# Shaping a minibinder against LptC

Target, LptC from Gammaproteobacteria: MRKLFTLLIIILTGTAAYLWFEPADNNNALQTDQELLPDYVAQNVTRRIFNSDGYLVDSISAKRLEHFELLGFTQFEKPVYTLYNEQHQPIWQGSSQYAVWFPQDKIILEQQVKIDSLQHDELIEHIETESLEMLFPDNRLQNNQPVLISGKGFYIKGSGIKADLTTKTFQLVQHEQTVYDNED

Starting minibinder, 65 residues: MLDDLPEPVREYAREQLEAARRGEPPPVPVPVEEDEDYGYDVFPIRRDPDRPDAYEVAVIRFERR

Computed backbone of the complex, before any changes:
């Protein structure tokens, strides 16, 4: 039952992407090797998403982008993601070695993940981890990896992040250490 | 912020949003001839499937080879 349900989810996701893009016509060579190759590659890419009022909502820039039409995802190399608030100011920036984007589902940042505040008055200035998953339908961030959180005069180490961007709440699943800097 | 894009890209993005709201297939991307260093790819997206009127537009800028 799970395999059939998982297969249906993959098919539905691929169908949705197909309806927004015209598929490549590769009737001559339907092989597994073609599924492993990107059908679109770009260098020094910037993707901006605008709402219907014409305001920037988020952006990502990357050294390299690879799109896998048959698999239904896009991979970014050395991505830098920027989130904007309702006043159209950048508030958070995330970076990593890789990101994988599944439209309407999630984006996953992999390897050397850094999340930085771009606002001066935030208590938390930096978050570092090895993997971070943003789930679009749930508006959540999560992982199960070691996490380092730091700001002015402190850092916190733990494992596992859960953040709800709708309620603006944040928690570590397992707290390990907090250190305060008592100097200026 | 659409105003920061080249005018042909900006108008194309508006057409993509309007076509998506009417349930039409997205138009074919048109290259911007005035920018030899960059290409643009513009398409509508719907990130909330429970909101059929909540369309956004993605603008991808890439370096030409």
């Amino acid at each position: 039952m799970r395999k059939l349900f998982t297969l249906l989810i993959i098919i539905l996701t691929g169908t949705a992407a197909y309806l927004w893009f015209e598929p490549a016509d590769n009737n001559n060579a339907l092989q597994t090797d073609q599924e492993l190759l990107p059908d679109y590659v770009a260098q020094n890419v910037t993707r901006r998403i605008f709402n219907s009022d014409g305001y920037l909502v988020d952006s990502i820039s990357a050294k390299r982008l690879e799109h896998f039409e048959l698999l239904g995802f896009t991979q970014f190399e050395k991505p830098v993601y920027t989130l904007y608030n309702e006043q159209h100011q950048p508030i958070w920036q995330g970076s990593s070695q890789y990101a994988v984007w599944f439209p309407q589902d999630k984006i996953i940042l992999e390897q050397q993940v850094k999340i930085d505040s771009l606002q001066h008055d935030e208590l938390i200035e930096h978050i570092e981890t090895e993997s971070l998953e943003m789930l679009f339908p749930d508006n959540r961030l999560q992982n199960n990896q070691p996490v380092l959180i730091s700001g002015k005069g402190f850092y916190i180490k733990g494992s596992g992040i859960k953040a709800d961007l709708t309620t603006k709440t944040f928690q570590l699943v397992q707290h390990e250490q907090t250190v305060y800097d008592n100097e200026d | 912020m659409l105003d920061d894009l080249p005018e042909p890209v900006r108008e194309y993005a508006r057409e993509q949003l309007e076509a998506a709201r009417r349930g039409e297939p997205p138009p074919v991307p048109v290259p911007v001839e005035e920018d030899e260093d960059y290409g643009y790819d513009v398409f509508p997206i719907r990130r909330d499937p429970d909101r059929p009127d909540a369309y956004e537009v993605a603008v991808i800028r890439f370096e030409r080879r």

The site on this lipopolysaccharide export protein spans strands and loops from target Y40 to D58, plus patches near target W101 and F136. It mixes greasy, polar and charged side chains. All structures and outcomes here are computed, not measured.

Substitutions are always in the binder, and target residues are marked as such.

## Step 1

Problem: V59→A trims a side chain in strand 3 of the starting design, which has no reliable pose. True or false: predicted binding weakens.

Solution: True. The variant also lacks a reliable pose, so contacts cannot explain the loss. Alanine's lower strand preference may contribute.

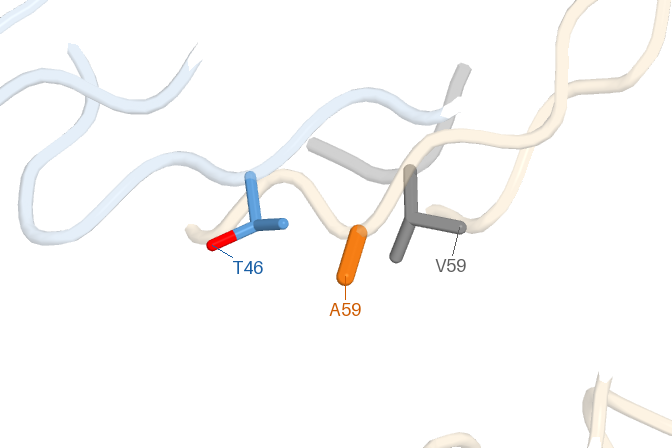
V59→A near target T46, with the old side chain gray, the new one orange and the target blue. The close-ups each come from a single predicted structure, whose polar contacts are dashed; the text goes by what most predictions agree on, which may be fewer bonds.

## Step 2

Problem: M1→S, L5→I and V28→P alter loops, and E56→F alters strand 3, with no earlier contacts to go on. Would you expect them to improve or spoil binding?

Solution: They improve predicted binding, and all are carried forward. In the pose that emerges, S1 forms a backbone hydrogen bond with target G54, I5 rests on target F50, and P28 has no lasting partner. F56 covers target I49, F50, N51 and V57. This largely greasy patch plausibly prefers a ring to a charge, though no substitution is tested alone.

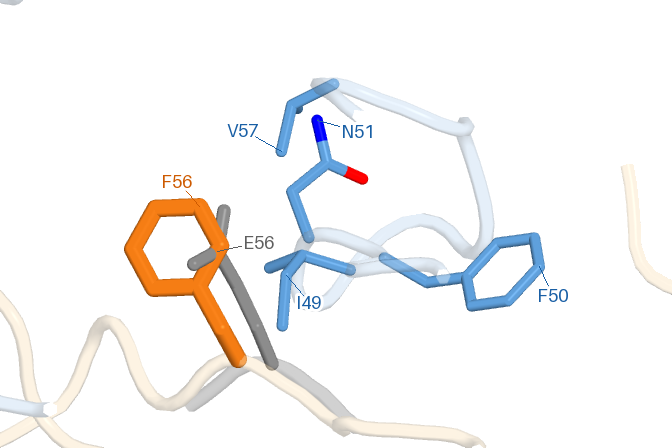
E56→F with target I49, F50, N51 and V57.

## Step 3

Problem: R46→P and Y55→V change loop residues, the first grazing target Q104, the second target N51 and S52. Is predicted binding up, down or flat?

Solution: Down, and the pose becomes uncertain. Such light contacts explain little, but proline may constrain the loop unfavorably.

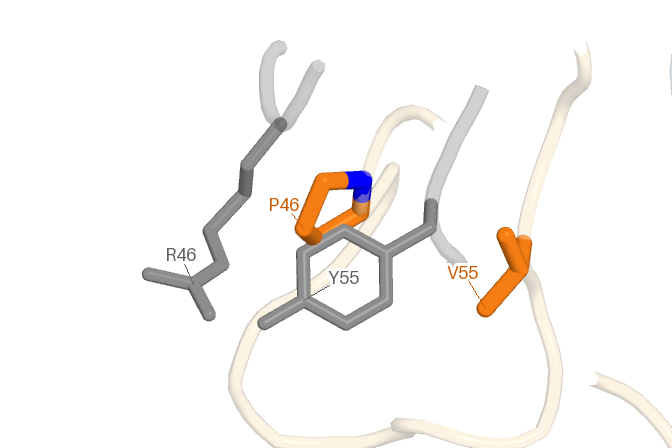
Y55→V and R46→P, with no target residue near enough to draw.

## Step 4

Problem: S1→M and R47→P both fall in loops. S1 bonds to the backbone of target G54. Binder R47 lies against target I49 and F136 and forms a salt bridge with target D58, close to the like charge of target R47. Claim: predicted binding stays about equal. True or false?

Solution: False; it is predicted to be worse, with no dependable pose. Proline cannot form the salt bridge, a possible cause, although S1→M may contribute.

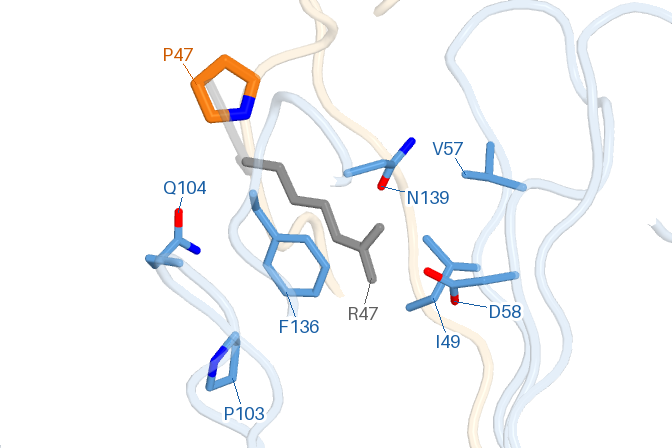
R47→P with target I49, D58 and F136.

## Step 5

Problem: D4→Q and R47→K change loops, L17→I helix 1, and F62→S strand 3. D4 brushes target R48, R47 pairs with target D58, L17 meets target S52, and F62 meets target A42. Is binding predicted to strengthen or weaken?

Solution: It is predicted to weaken greatly, leaving no trustworthy pose. Keeping a positive charge at binder position 47 does not protect this combination, but any of the substitutions could be responsible.

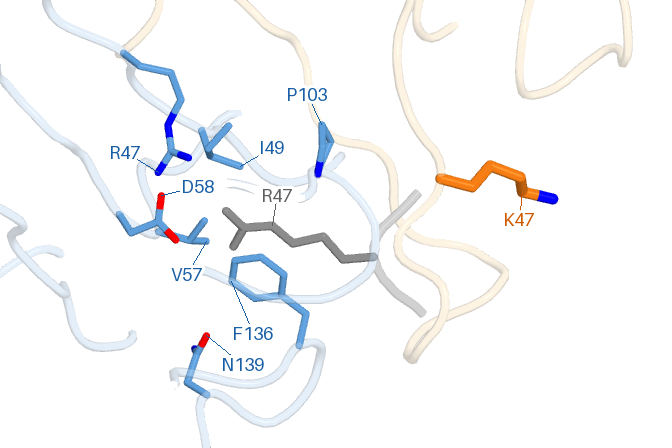
Binder R47→K with target R47, I49, D58 and F136.

## Step 6

Problem: R47→L alone puts a hydrocarbon side chain at the loop position touching target I49, D58 and F136. In what direction, if any, does predicted binding move?

Solution: Steeply downward, without a settled pose. Leucine removes the repulsion from target R47 but cannot pair with target D58, so arginine's reach and charge probably outweigh that repulsion.

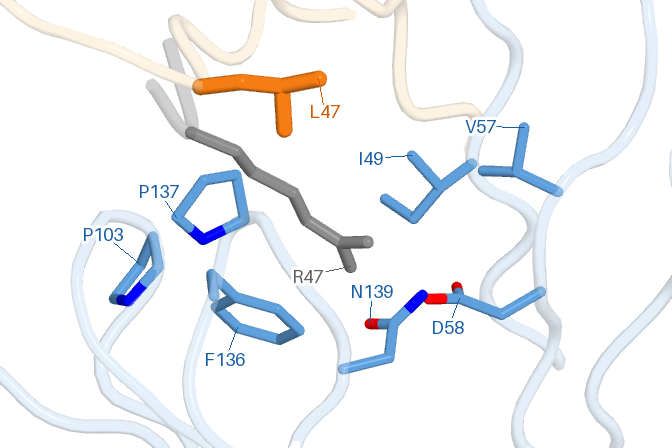
R47→L with target I49, D58 and F136.

## Step 7

Problem: I5→L restores a loop residue resting on target F50, and A58→S adds a hydroxyl where strand 3 skims target R48 and I49. True or false: the variant is predicted to bind less tightly than the running best.

Solution: False; it is predicted to bind more tightly, and both substitutions stay. L5 still meets target F50, while S58 hydrogen-bonds to target R47. L2 gains packing and a backbone bond with target G54, and V57 reaches target F50. These gains may outweigh the contacts lost between F43 and target W101 and between R47 and target F136.

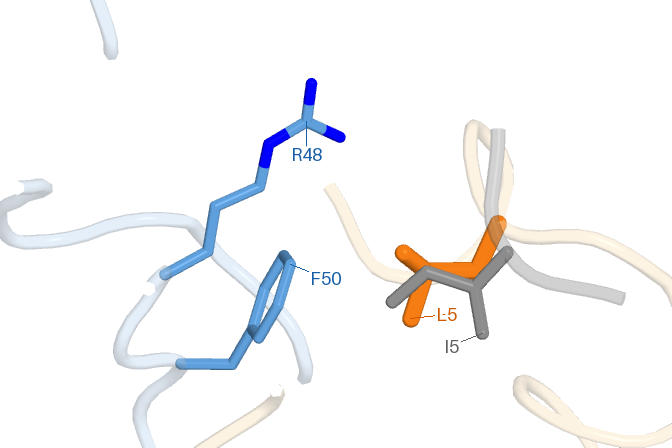
I5→L with target R48 and F50.

## Step 8

Problem: P26→L in a loop and D41→L in strand 2 replace residues with no persistent target contact. Do they tend to improve or spoil binding?

Solution: They improve predicted binding and join the running best. The pose shifts, yet L26 has no steady partner and L41 only grazes target L19, so direct contacts do not explain the gain.

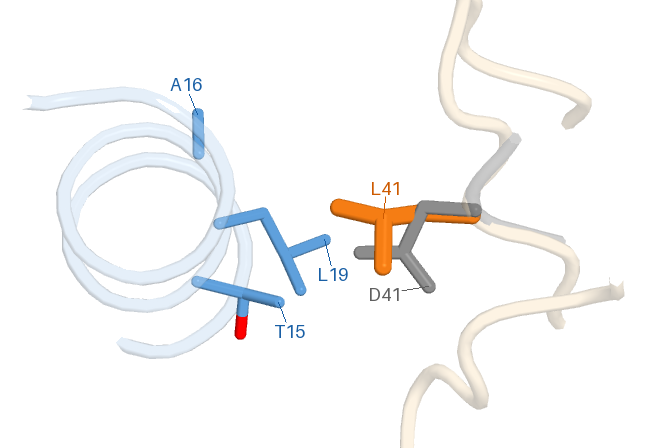
D41→L with target T15, A16 and L19.

## Step 9

Problem: F43→Q replaces a strand 2 ring with no stable target contact, and F62→Y modifies a strand 3 ring now lying on target L19. Up, down or flat?

Solution: Predicted binding goes up, and both are kept. The binder shifts again, with Q43 unengaged and Y62 lightly touching target Q43, N44 and V45. Tyrosine may suit these more polar surroundings, but the contacts are too slight to settle the cause.

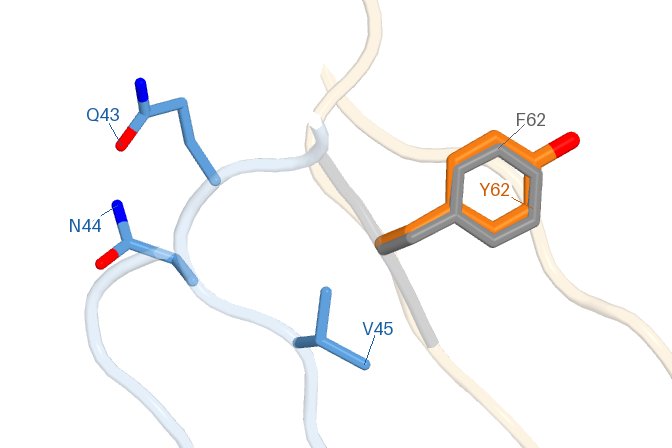
F62→Y with target Q43, N44 and V45.

## Step 10

Problem: Y62→P and E63→K alter strand 3. Y62 brushes target Q43 through V45, while E63 pairs its backbone with target Q43 and both touches and hydrogen-bonds to target N44. Claim: variant and running best bind about equally. True or false?

Solution: False; predicted binding is far worse, and the pose is unresolved. Proline lacks a backbone NH and may distort the paired strand, though the charge reversal could also matter.

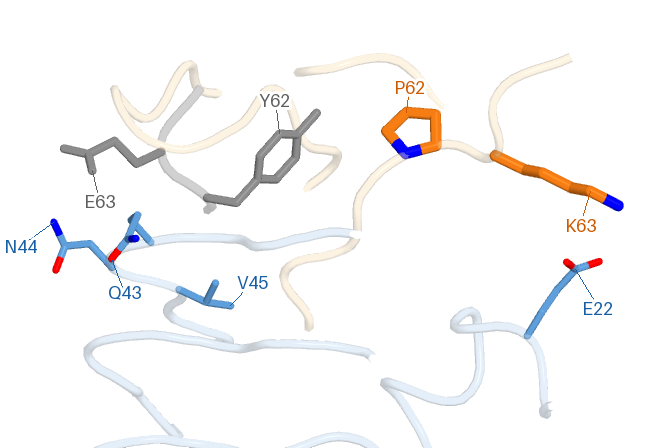
Y62→P and E63→K with target E22, Q43, N44 and V45.

## Step 11

Problem: L5→Y enlarges the loop residue on target F50, and F56→W enlarges the strand 3 residue on target I49, F50, N51 and V57. Should binding strengthen or weaken?

Solution: It is predicted to weaken sharply. Y5 keeps target F50 and adds packing and a hydrogen bond with target R48, but W56 loses target F50. L2 also leaves target G54, and L17 leaves target S52. The added bulk may pry the binder off this target loop.

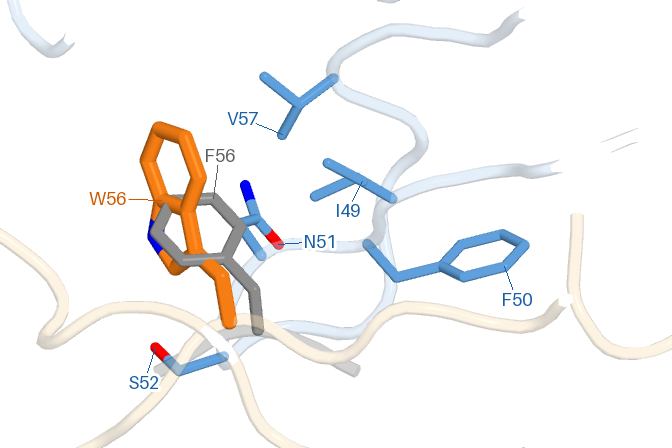
F56→W with target I49, F50, N51 and V57.

## Step 12

Problem: I60→T and R61→W change strand 3. I60 leans on target R47, while R61 pairs its backbone with target T46 near the like charge of target R48. Which way, if any, does predicted binding move?

Solution: Far downward, with no clear pose. Any relief of repulsion seems outweighed, perhaps by reduced packing from threonine or crowding from tryptophan.

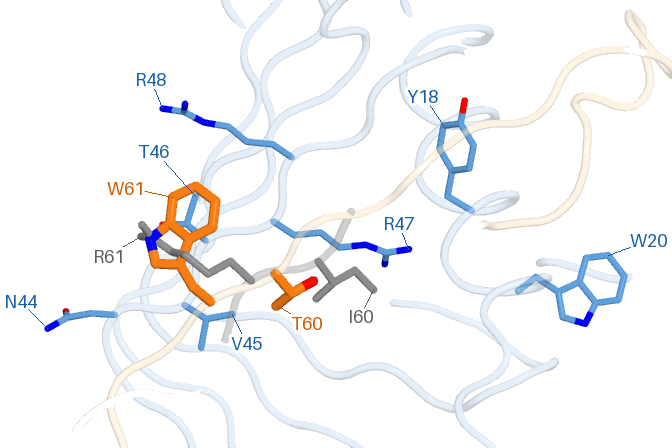
I60→T and R61→W with target T46, R47 and R48.

## Step 13

Problem: S58→F and E63→T replace strand 3 residues, the first hydrogen-bonded to target R47, the second to target Q43 and N44. True or false: modelled binding loosens.

Solution: True, by a wide margin, and no reliable pose remains. Phenylalanine trades a hydroxyl for a ring that may not fit, but its effect cannot be separated from threonine's.

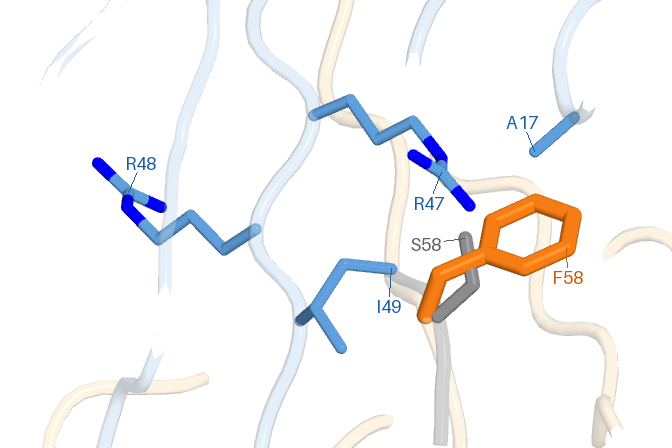
S58→F with target R47, R48 and I49.

## Step 14

Problem: Y55→V returns alone, at a loop position whose backbone now bonds to that of target S52. Would you say it improves or spoils binding?

Solution: It improves predicted binding and is carried forward. The backbone bond persists, L17 gains contact with target N51, and R21 hydrogen-bonds to the backbone of target S52. The smaller side chain may let the binder settle closer. This casts suspicion on R46→P in step 3, although the surrounding design differs.

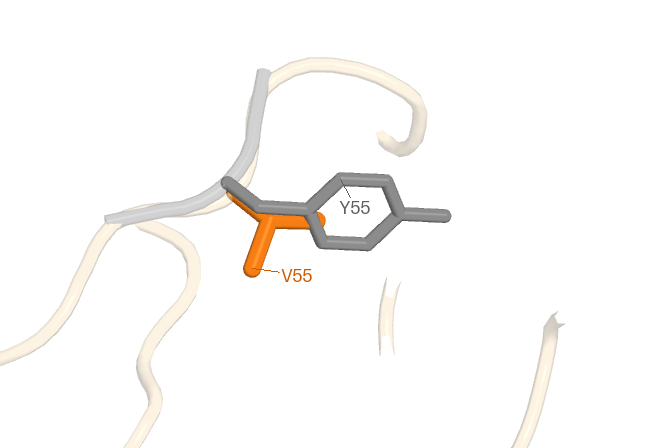
Y55→V, with no target residue near enough to draw.

## Step 15

Problem: S58→I puts a branched, greasy side chain where strand 3 hydrogen-bonds to target R47. Is predicted binding up, down or flat?

Solution: Down. I58 presses against target R47 and I49, but that packing apparently does not repay the lost hydrogen bond.

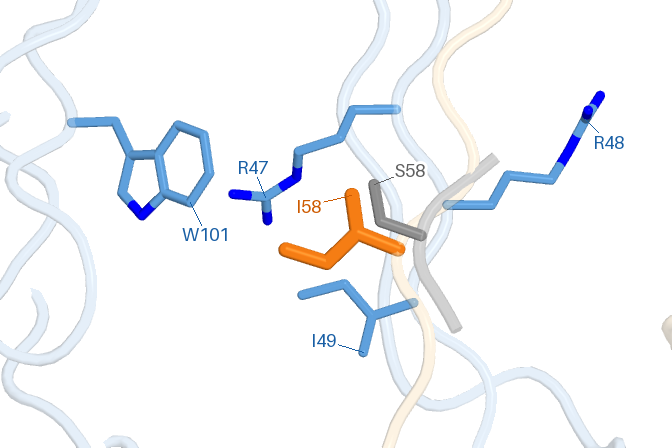
S58→I with target R47, R48, I49 and W101.

## Step 16

Problem: F56→I and E63→D shrink strand 3 residues. F56 covers target I49, F50, N51 and V57, and E63 holds target Q43 and N44. Claim: predicted binding stays about equal. True or false?

Solution: True, so the running best is unchanged. D63 preserves the glutamate's contacts, while I56 keeps only target I49. R47 loses target I49 and D58, and L17 loses target N51, but I45 gains target W101, P103 and Q104, which may compensate.

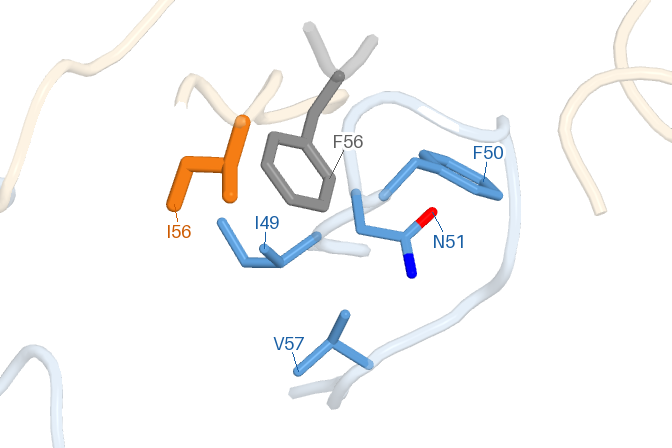
F56→I with target I49, F50, N51 and V57.

## Step 17

Problem: L2→M changes a loop residue touching target F50 and G54, and F56→L replaces the strand 3 ring on target I49, F50, N51 and V57. Is binding expected to strengthen or weaken?

Solution: It is predicted to strengthen, and both are kept. M2 preserves the leucine's contacts, and L56 retains target I49 and N51. L41 gains target Y40 and I45 gains target P103 and Q104, while R21 and V55 lose their bonds to target S52. Better seating of strand 2 may explain the gain, with neither substitution earning sole credit.

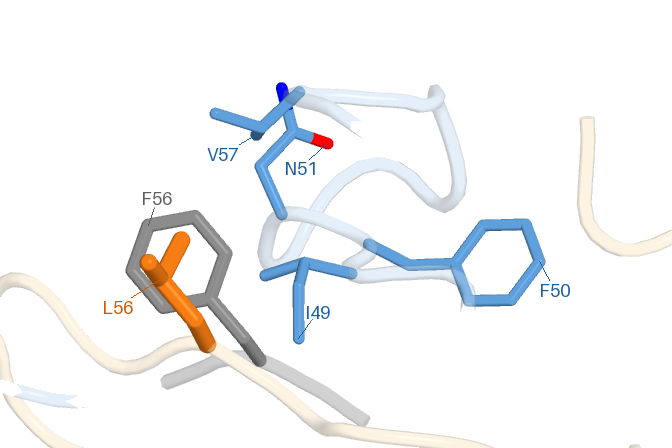
F56→L with target I49, F50, N51 and V57.

## Step 18

Problem: R47→Q neutralizes a loop residue that touches target I49, Q104 and F136, pairs with target D58 and bonds to the backbone of target P103. S58→V replaces the strand 3 serine bonded to target R47. In what direction, if any, does predicted binding move?

Solution: Sharply downward. The pose shifts, Q47 finds no lasting partner, and V58 rests on target R47 and I49 without the hydrogen bond. L41 loses target Y40, and I45 loses target I49 and P103. Gains at target S52 and Q43 apparently cannot offset these losses.

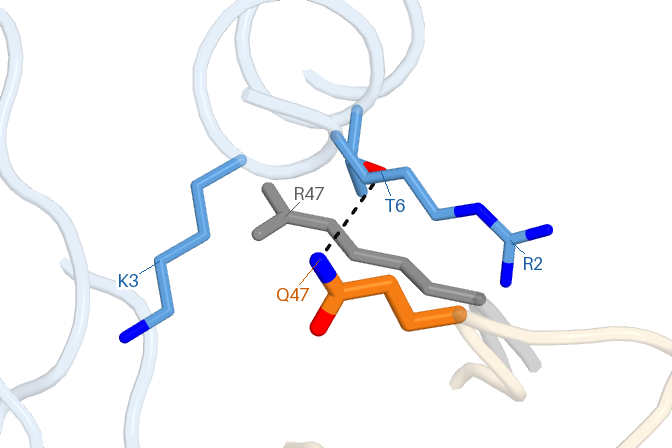
R47→Q with target R2, K3 and T6.

## What the target wants

The overall best comes from step 17 and is predicted to bind far better than the start, with a confidently modelled interface. It carries M1→S, L2→M, P26→L, V28→P, D41→L, F43→Q, Y55→V, E56→L, A58→S and F62→Y.

Final sequence: SMDDLPEPVREYAREQLEAARRGEPLPPPVPVEEDEDYGYLVQPIRRDPDRPDAVLVSVIRYERR

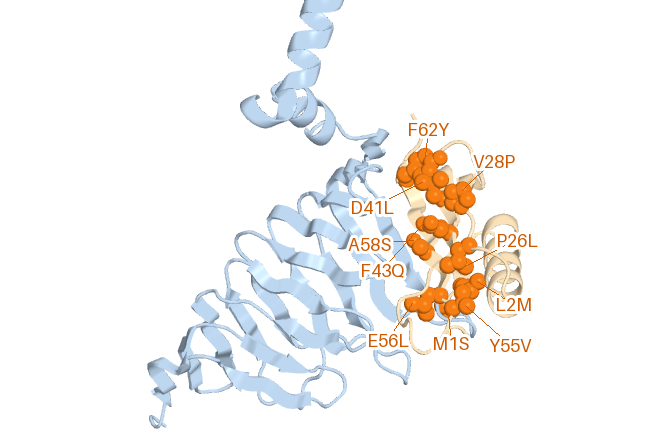
The final complex, with the target pale blue, the binder pale orange and side chains that differ from the start as orange spheres.

The predictions favor a binder strand that pairs with the target's backbone: V57, V59, R61 and E63 bond to target F50, R48, T46 and Q43, respectively. Along it, they favor a hydrophobic residue such as leucine at 56, a small hydrogen-bonding serine at 58, and valine over alanine at 59. I60 lies on target R47, and an acidic residue at 63 meets target N44.

Around this strand, they favor greasy side chains: M2 and L5 on target F50, L41 on target Y40, and I45 on target I49 and P103. Binder position 47 does best as arginine, which combines packing with a salt bridge to target D58.

The clearest things to avoid are leucine at 47, isoleucine at 58 and alanine at 59, each predicted to hurt on its own. Proline at 46, 47 or 62 and larger aromatic residues at 5, 56, 58 or 61 also look unfavorable, though that evidence comes only from combined substitutions.